# Side-chain swaps in a minibinder against a sugar ABC transporter ATP-binding protein

A loop histidine, with an arginine on one side and a proline on the other, is the landmark of this site on a bacterial sugar ABC transporter ATP-binding protein. The binder is a helical miniprotein of 91 residues. All structures and binding outcomes here are computed, and none has been checked by experiment.

Target sequence: MNAPPVVQTKRLSRYFKGVVALNEVSVSISPGEVVGLVGDNGAGKSTLVKILAGDLEPSAGHVLVDGEEVHFRHPRDAKEKQIETIYQDLALCENLDIMENVFLGHESYRNPLLRLLDRRRMYRETNQLLEELAIRVPSTRELVMNLSGGQRQATALARVAKAGARLIILDEPTAALGVNETRNLLDLVMRFKEQGKTIIIISHEMRDVFEVTDRIIVLKRGELVADKLTSETDPDEIVRYIIRGRD

Starting binder sequence: GESAEARDRRFRLLREIIEALDRYGSDYYRQMNELADGEGEPDEELYRRTLRELEQIMKRSDDPADRAVLRGGYEYAAREVNAYYRRLLRF

Computed backbone of the complex, before any changes:
């Protein structure tokens, strides 16, 4: 029997005064896929992401997780379904170190009955996690405020991996990165895929999208206008959908 | 060692931290939806009040064993509250 999609939408719509942000969008995201979500500004990408993240209520339609309908009414609801979203505003505590950021909310205890933190174990596990992900930092005791932008991105990804995310939604993760930092981030995305994670990546850079994705979904003016296997399309075709929409 | 009463107190304080975070998450959801509908503004006073509440819960125990656990819970909750507020500001 086939595993159900990690997440589906069925005729998902969102309206607000004067604008239709999403109009009957139906998509399915399979386990282990890296899916590119593309479109111009105002295409509905942010609205779709916010609905999947539990930040925004749909006006109509359905969201399904593992084949079962959900009604997210709080960001925690999405996180309980192991859906984690990394917005451009990284949710890191700059005055805490890397280990503290990775483990925040998922701390290990030396004595669970007493809720005593096991910092030695948490540092060891953070070091192991960063090694597995090939993330290079000066030390896991380094304060996040002292990290580069690329190191902060990598820390945020390590945190959601430690939290047990099965679906990771990345909102323009390379937009503020230089060439080498972008390369490292895309390599990290591919390592997450190898670990069985499912990824939705939002990016305006077609080179990045075509490098890491299995499938590309195009939104235009709140509608799904293309859903293509990356191997069966090219950047020119995708740009045409972005500009012109469905024929 | 530690008495059942001390463990129960620590658990209640940690639950209060989680409940304060949950309340702010509900307010964040409401504010995000209002902003999406072209209404309202990010509520800075509620944000700051929530952070103060979390800090006060963390400070209610002077037991060293409680401090480590409550600090962890506080830092988690404060990070989430700050991230929510930043997203409202960027809307």
């Amino acid at each position: 029997m086939n595993a159900p999609p990690v997440v589906q939408t069925k005729r998902l719509s969102r309206y607000f005064k004067g604008v239709v942000a999403l109009n009957e969008v139906s998509v399915s995201i399979s386990p282990g896929e890296v899916v590119g979500l593309v479109g111009d500004n105002g295409a509905g990408k942010s609205t779709l992401v916010k609905i999947l993240a539990g930040d925004l209520e749909p006006s109509a339609g359905h969201v399904l997780v593992d084949g079962e309908e959900v009604h997210f009414r709080h960001p925690r609801d999405a996180k309980e379904k192991q859906i984690e979203t990394i917005y451009q505003d990284l949710a890191l505590c700059e005055n805490l170190d890397i280990m503290e950021n990775v483990f925040l909310g998922h701390e290990s205890y030396r004595n669970p009955l007493l809720r005593l933190l096991d910092r030695r174990r948490m540092y060891r596990e953070t070091n192991q996690l960063l090694e597995e992900l090939a993330i290079r930092v000066p030390s896991t005791r380094e304060l996040v405020m002292n990290l580069s932008g690329g190191q902060r991105q990598a820390t945020a990804l390590a945190r959601v991996a430690k939290a047990g995310a099965r679906l990771i939604i990345l909102d323009e993760p390379t937009a503020a990165l230089g060439v080498n930092e972008t390369r490292n981030l895309l390599d990290l995305v591919m390592r997450f895929k190898e670990q069985g994670k499912t990824i939705i990546i939002i990016s305006h850079e077609m080179r990045d999208v075509f490098e890491v994705t299995d499938r590309i979904i195009v939104l235009k003016r709140g509608e799904l206008v293309a859903d293509k296997l990356t191997s069966e399309t090219d950047p020119d075709e995708i740009v045409r959908y972005i500009i012109r929409g469905r024929d | 060692g530690e008495s059942a009463e001390a463990r129960d107190r620590r658990f209640r304080l940690l639950r209060e931290i989680i409940e304060a975070l949950d309340r702010y998450g509900s307010d964040y959801y409401r504010q995000m939806n209002e902003l999406a509908d072209g209404e309202g503004e990010p509520d800075e006073e509620l944000y700051r009040r929530t952070l103060r509440e979390l800090e006060q819960i963390m400070k209610r125990s002077d037991d060293p064993a409680d401090r480590a656990v409550l600090r962890g819970g506080y830092e988690y909750a404060a990070r989430e509250v700050n991230a929510y507020y930043r997203r409202l500001l960027r809307f």

In the starting model, binder helix 1 lies against that histidine, H74, and the target loop G54 to E57. Binder helix 3 runs past target A91, L104 and R159. Each mutant is made from the best design so far and compared with it.

## 1. E39G

Introducing E39G leaves predicted affinity about the same. Binder E39, in a loop, forms a salt bridge with target K17, whereas glycine makes no lasting contact. The bridge appears to contribute little, as is common for ion pairs on flexible loops. The swap is not kept.

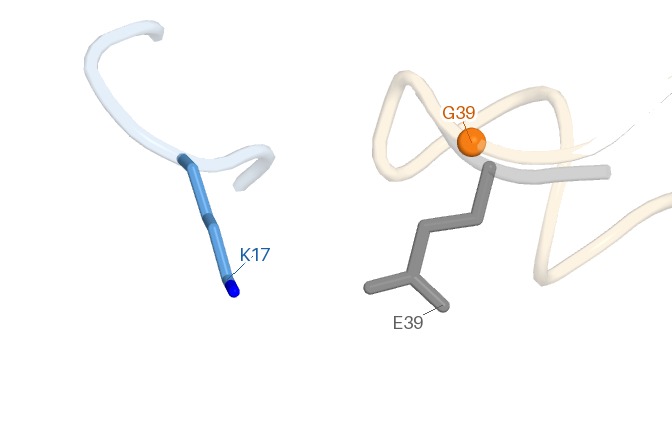
E39G beside target K17, with the old side chain in gray, the new one in orange and target residues in blue. In every panel, a dashed line is a polar contact in that particular model; the text counts only contacts that most of the models share.

## 2. R79F

R79F is expected to strengthen binding. On helix 3, R79 rests against target A91, C93, L104 and R159, placing like charges close together. Phenylalanine lies against target A91, L92 and C93, and binder E80 gains a salt bridge with target R159. Relief of charge repulsion is a likely explanation. This mutant becomes the best design so far.

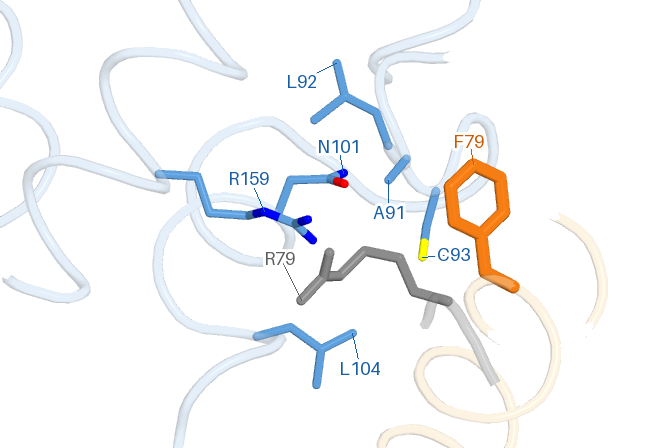
R79F with target A91, L92, C93, L104 and R159.

## 3. G72A

With G72A introduced, modelled affinity holds roughly steady. G72 on helix 3 has no persistent target contact in this design, and alanine reaches target E107. There seems to be room for a methyl group but little reward for it, so glycine stays.

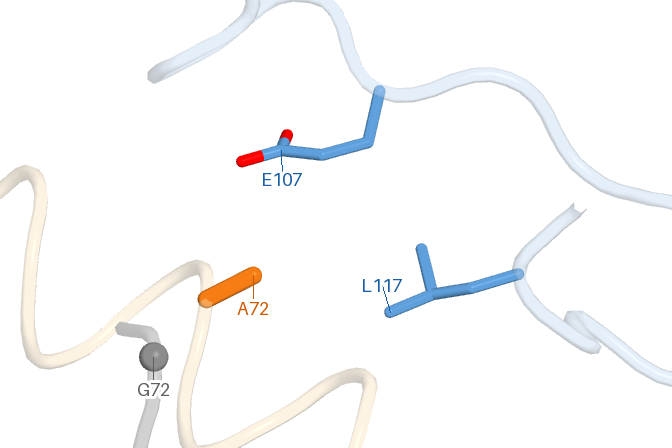
G72A with target E107 and L117.

## 4. F79A

The F79A mutant is predicted to bind better than the best design so far. Alanine only grazes target A91, L92 and C93, where the ring sat. On helix 1, however, binder F11, L14 and I18 gain contacts with target R115, Y109 and H106, respectively. A small, uncharged residue at 79 may both avoid arginine's repulsion and let the binder settle more closely elsewhere. A79 is carried forward.

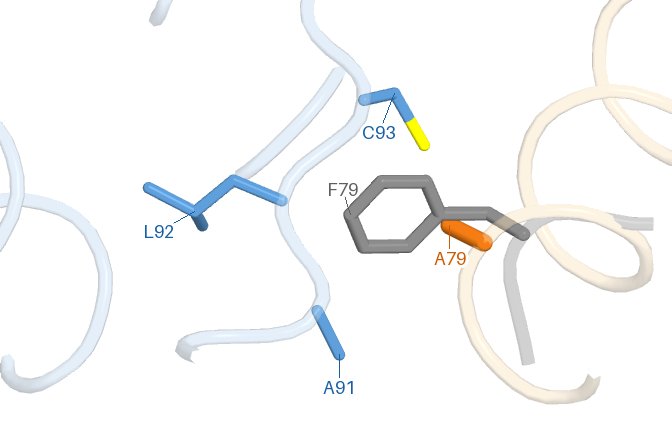
F79A with target A91, L92 and C93.

## 5. Y28N

For Y28N, the computed effect on binding is strongly unfavorable. Y28 on helix 1 hydrogen-bonds to target D55 and lies against both it and P75. With asparagine, the binder cannot be placed reliably. The short amide probably lacks the reach for the aspartate and the flat surface for the proline. Y28 stays.

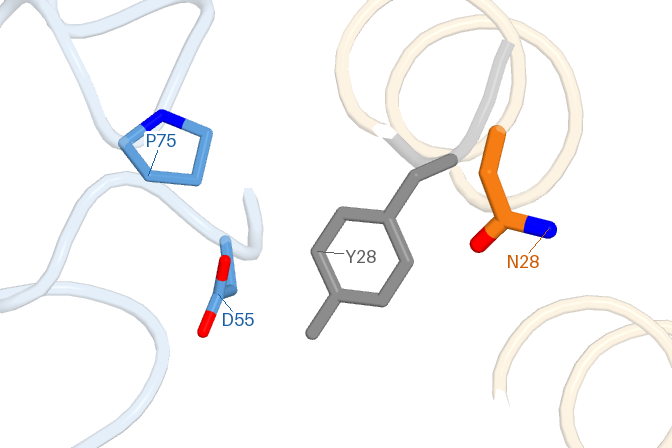
Y28N with target D55 and P75.

## 6. A83R

A83R is predicted to be highly unfavorable for binding. A83 on helix 3 sits against target A91. Arginine keeps that contact and adds a hydrogen bond to the A91 backbone, but brings its charge near target K79 and R159. Binder L14 and I18 also lose contacts. Repulsion and bulk plausibly outweigh the new bond, and the swap is dropped.

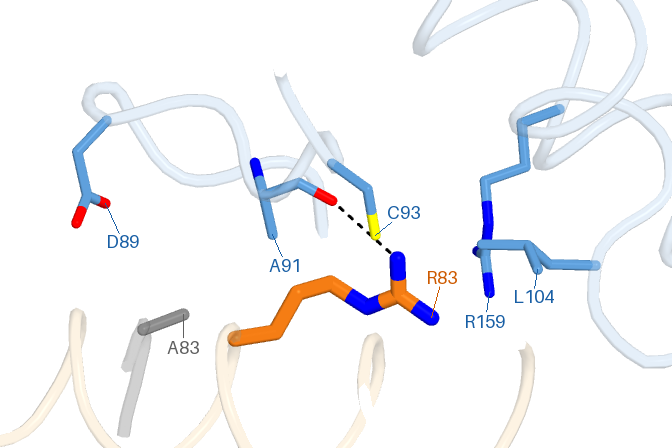
A83R with target D89, A91, C93 and R159.

## 7. N33I

Introducing N33I sharply lowers predicted affinity. N33 on helix 1 touches target L56 and hydrogen-bonds to the backbone of target E57. The mutant yields no trustworthy model of the complex. Isoleucine's side chain cannot make that hydrogen bond, which may explain the loss. N33 is retained.

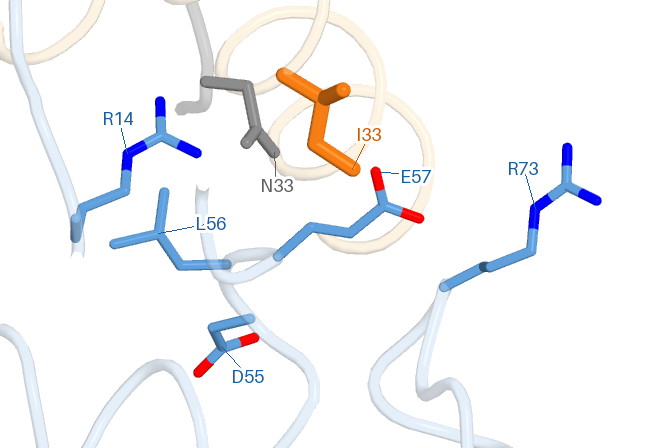
N33I with target R14, D55, L56 and E57.

## 8. A83I

A83I is expected to weaken binding greatly. Isoleucine still meets target A91, but despite some gains elsewhere, binder L14 and I18 lose target Y109 and H106. Since a neutral side chain also fares badly here, size is the likelier problem shared with arginine. Alanine stays.

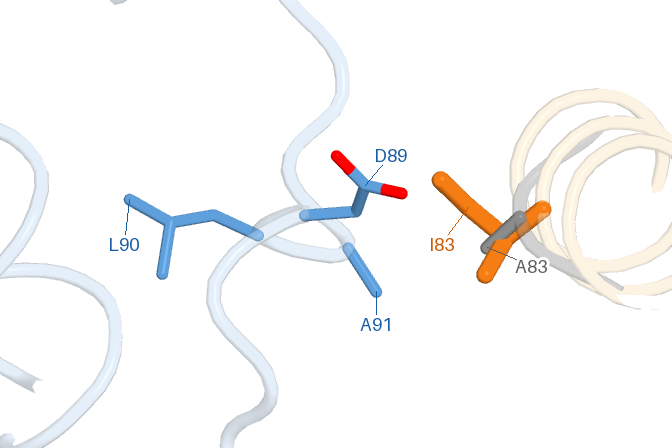
A83I with target D89, L90 and A91.

## 9. L14E

With L14E introduced, modelled affinity falls. L14 on helix 1 lies against target Y109 and R115. Glutamate trades this packing for a salt bridge with R115, while binder I18 loses target H106 and Y109. The patch seems to reward nonpolar contact more than charge pairing, and leucine is kept.

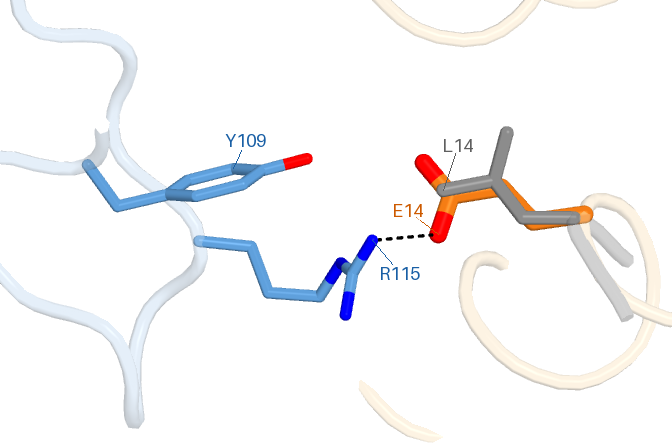
L14E with target Y109 and R115.

## 10. Y29E

The Y29E mutant is predicted to bind far worse than the best design so far. Y29 on helix 1 spans two target loops, touching G54 to E57, R73 and H74 and hydrogen-bonding to the F72 backbone. Glutamate leaves the binder without a dependable placement. Losing the ring probably matters, and a negative charge near target D55 and E57 may add to the cost. The swap is discarded.

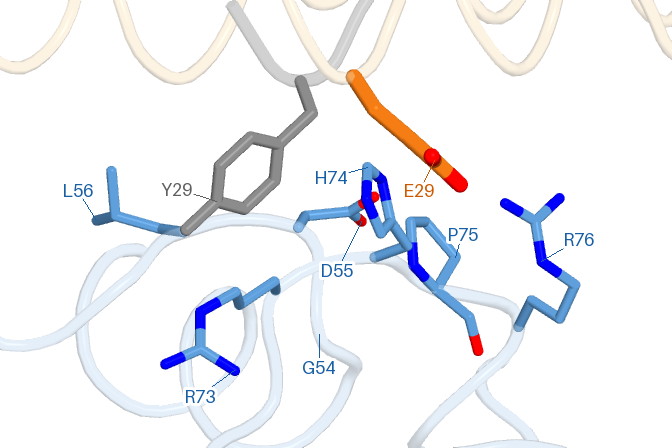
Y29E with target G54, D55, L56, R73 and H74.

## 11. R87M

For R87M, the computed effect on binding is a large loss. At this helix 3 position, arginine and methionine both rest on target Y87, so the local contacts do not explain the result. Farther away, binder F11, I18 and D22 lose packing, which may reflect a change in seating. Arginine stays.

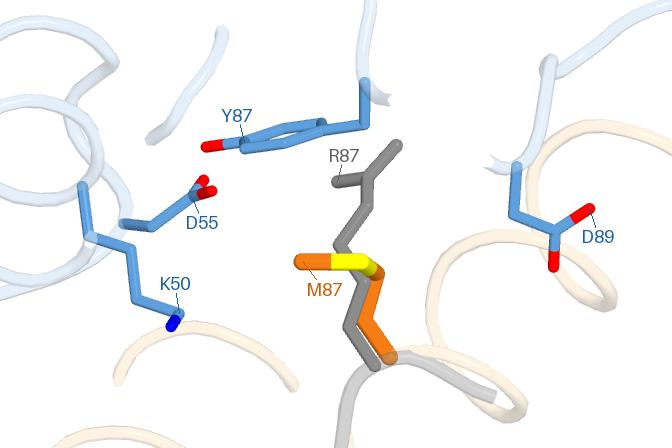
R87M with target K50, D55, Y87 and D89.

## 12. G72R

G72R is predicted to be very unfavorable for binding. In the best design so far, the backbone of binder G72 hydrogen-bonds to target Y109. Arginine instead contacts target E100 and approaches the like charge of target R119, and the binder shifts on the target. Alanine is tolerated here in the earlier F79 design, so the trouble is probably arginine's length and charge. G72 is retained.

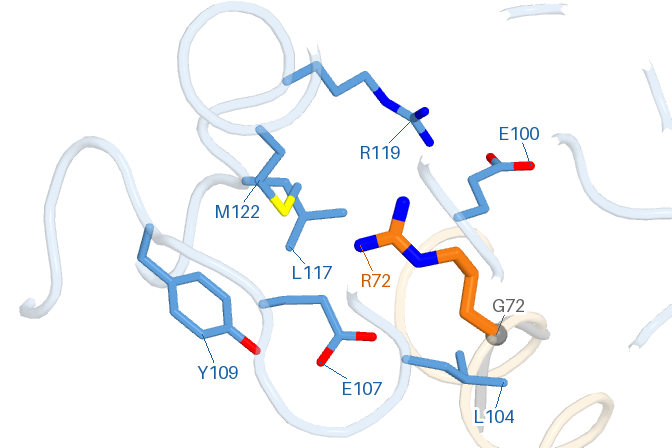
G72R with target E100, E107, Y109 and R119.

## 13. Y29S

Introducing Y29S greatly reduces predicted affinity. Serine hydrogen-bonds to the backbone of target G54 but replaces none of tyrosine's packing across the two loops. Binder F11, L14 and I18 lose contacts too. Because serine is neutral, removal of the ring appears damaging even without an added charge. Tyrosine stays.

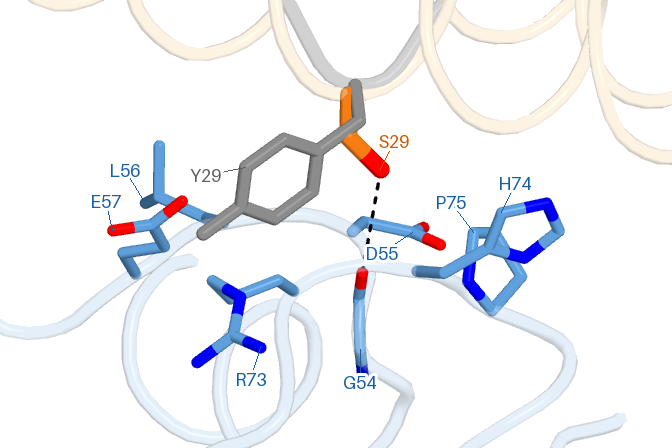
Y29S with target G54 to E57, R73 and H74.

## 14. G25A

G25A is expected to weaken binding. G25 on helix 1 only brushes target H74 and P75. Alanine presses on H74, and some contacts form elsewhere, but binder F11, I18 and D22 lose packing. The methyl group may act as a wedge where the helix needs to pass close to the target. Glycine is kept.

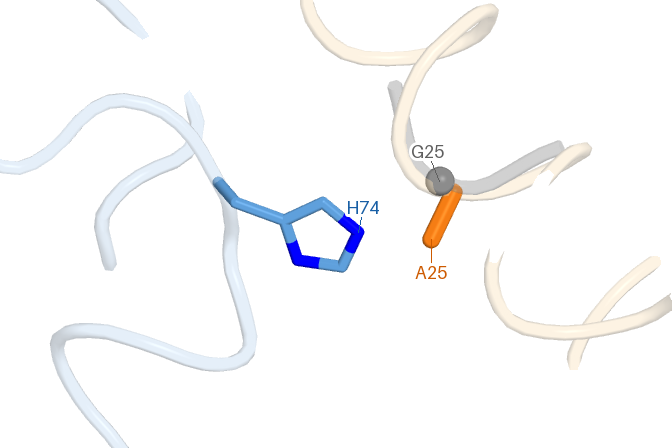
G25A with target H74.

## 15. F91D

With F91D introduced, modelled affinity drops steeply. F91, the binder's last residue, lies in a loop and has no stable target contact in the best design so far, yet the mutant cannot be positioned with confidence. The contacts offer no explanation. The swap is not kept.

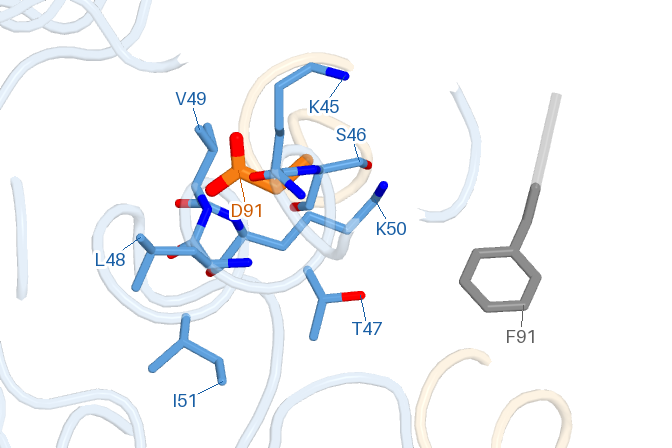
F91D laid onto the earlier design's pose, with target K45 to I51.

## 16. N33L

The N33L mutant is predicted to bind much worse than the best design so far. As with isoleucine, no reliable complex emerges. Leucine suits a helix well and could in principle pack against target L56, so the two results together point to asparagine's hydrogen bond with the target E57 backbone. N33 stays.

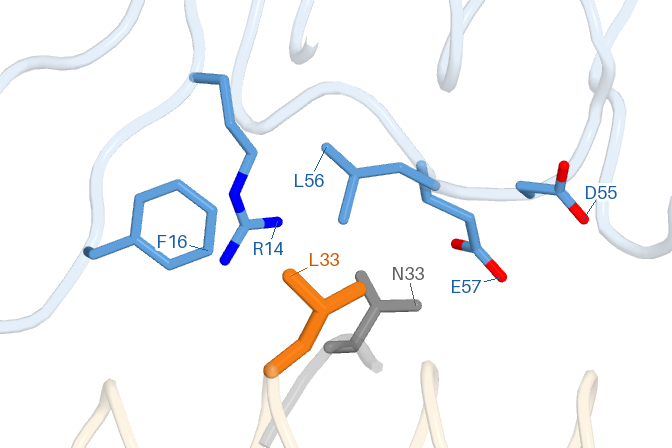
N33L with target R14, F16, L56 and E57.

## 17. Y29T

For Y29T, the computed effect on binding is severely unfavorable. Threonine hydrogen-bonds to the target G54 backbone and touches target R73, but most of tyrosine's contacts disappear, along with packing by binder F11, L14 and I18. Like glutamate and serine, it seems unable to fill the space between the target loops. The swap is dropped.

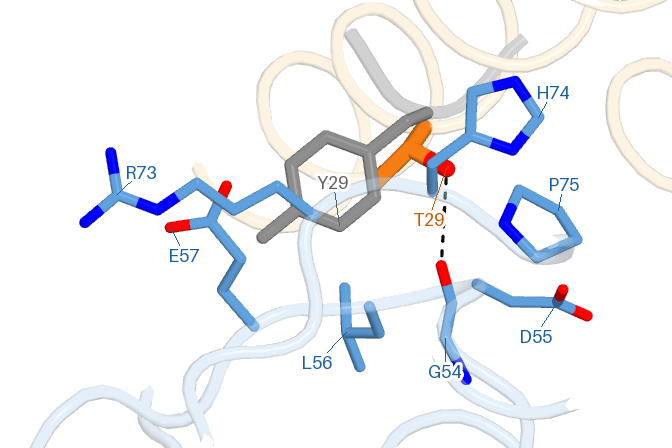
Y29T with target G54 to E57, R73 and H74.

## 18. D22E

D22E is predicted to be unfavorable for binding. At this helix 1 position, both acids pack and form a salt bridge with target R76, and both hydrogen-bond through their backbone to target H74. Only aspartate also hydrogen-bonds to target H106, and in the mutant binder I18 loses that histidine as well. The extra methylene group probably spoils the geometry while preserving the charge. D22 is retained.

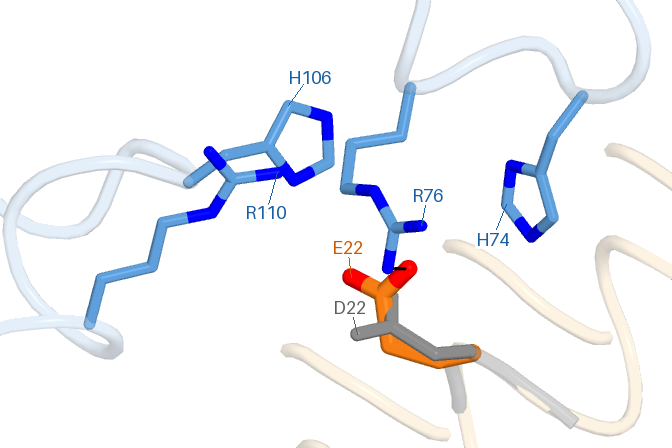
D22E with target H74, R76, H106 and R110.

## The final design

The best design overall is mutant 4. It differs from the start only by R79A, reached through R79F and then F79A. It is predicted to bind far better than the starting design, and its interface is modelled with confidence.

Final binder sequence: GESAEARDRRFRLLREIIEALDRYGSDYYRQMNELADGEGEPDEELYRRTLRELEQIMKRSDDPADRAVLRGGYEYAAAEVNAYYRRLLRF

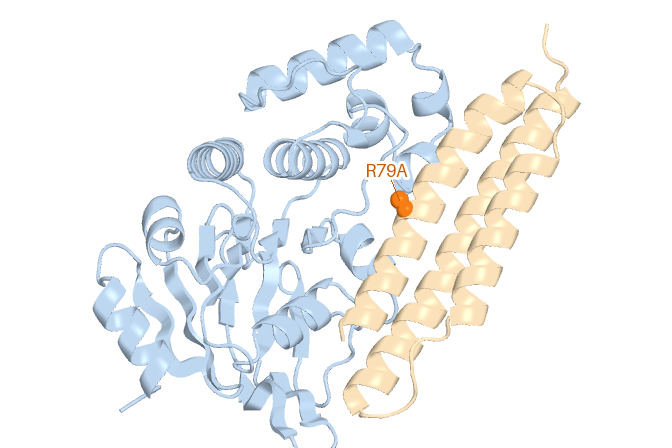
The whole final complex, with the target in pale blue, the binder in pale orange and the side chain changed by R79A as orange spheres.

## What this target wants from a binder

On binder helix 1, the predictions favor tyrosines at 28 and 29, which combine broad packing with hydrogen bonds around target D55 and F72 to P75. They favor short polar side chains to either side, with N33 bonding to the target E57 backbone and D22 linking target R76 and H106. Glycine suits position 25, opposite target H74. Nonpolar L14 extends the interface toward target Y109 and R115, accompanied by F11 and I18, which are not themselves varied.

On binder helix 3, the predictions favor small, uncharged residues facing the target: alanine at 79 and 83, and glycine or perhaps alanine at 72. Binder E80, also unvaried, pairs with target K79 and R159. Binder R87 and F91 are preferred to the replacements tried, for reasons the contacts leave open, while the salt bridge from binder E39 appears dispensable.

The models argue against positive charge near target K79, R119 and R159, added bulk at binder positions 25, 79 and 83, smaller polar residues in place of the two tyrosines, and nonpolar residues at 33. They give little reward for a new local contact when the fit along the rest of the interface suffers.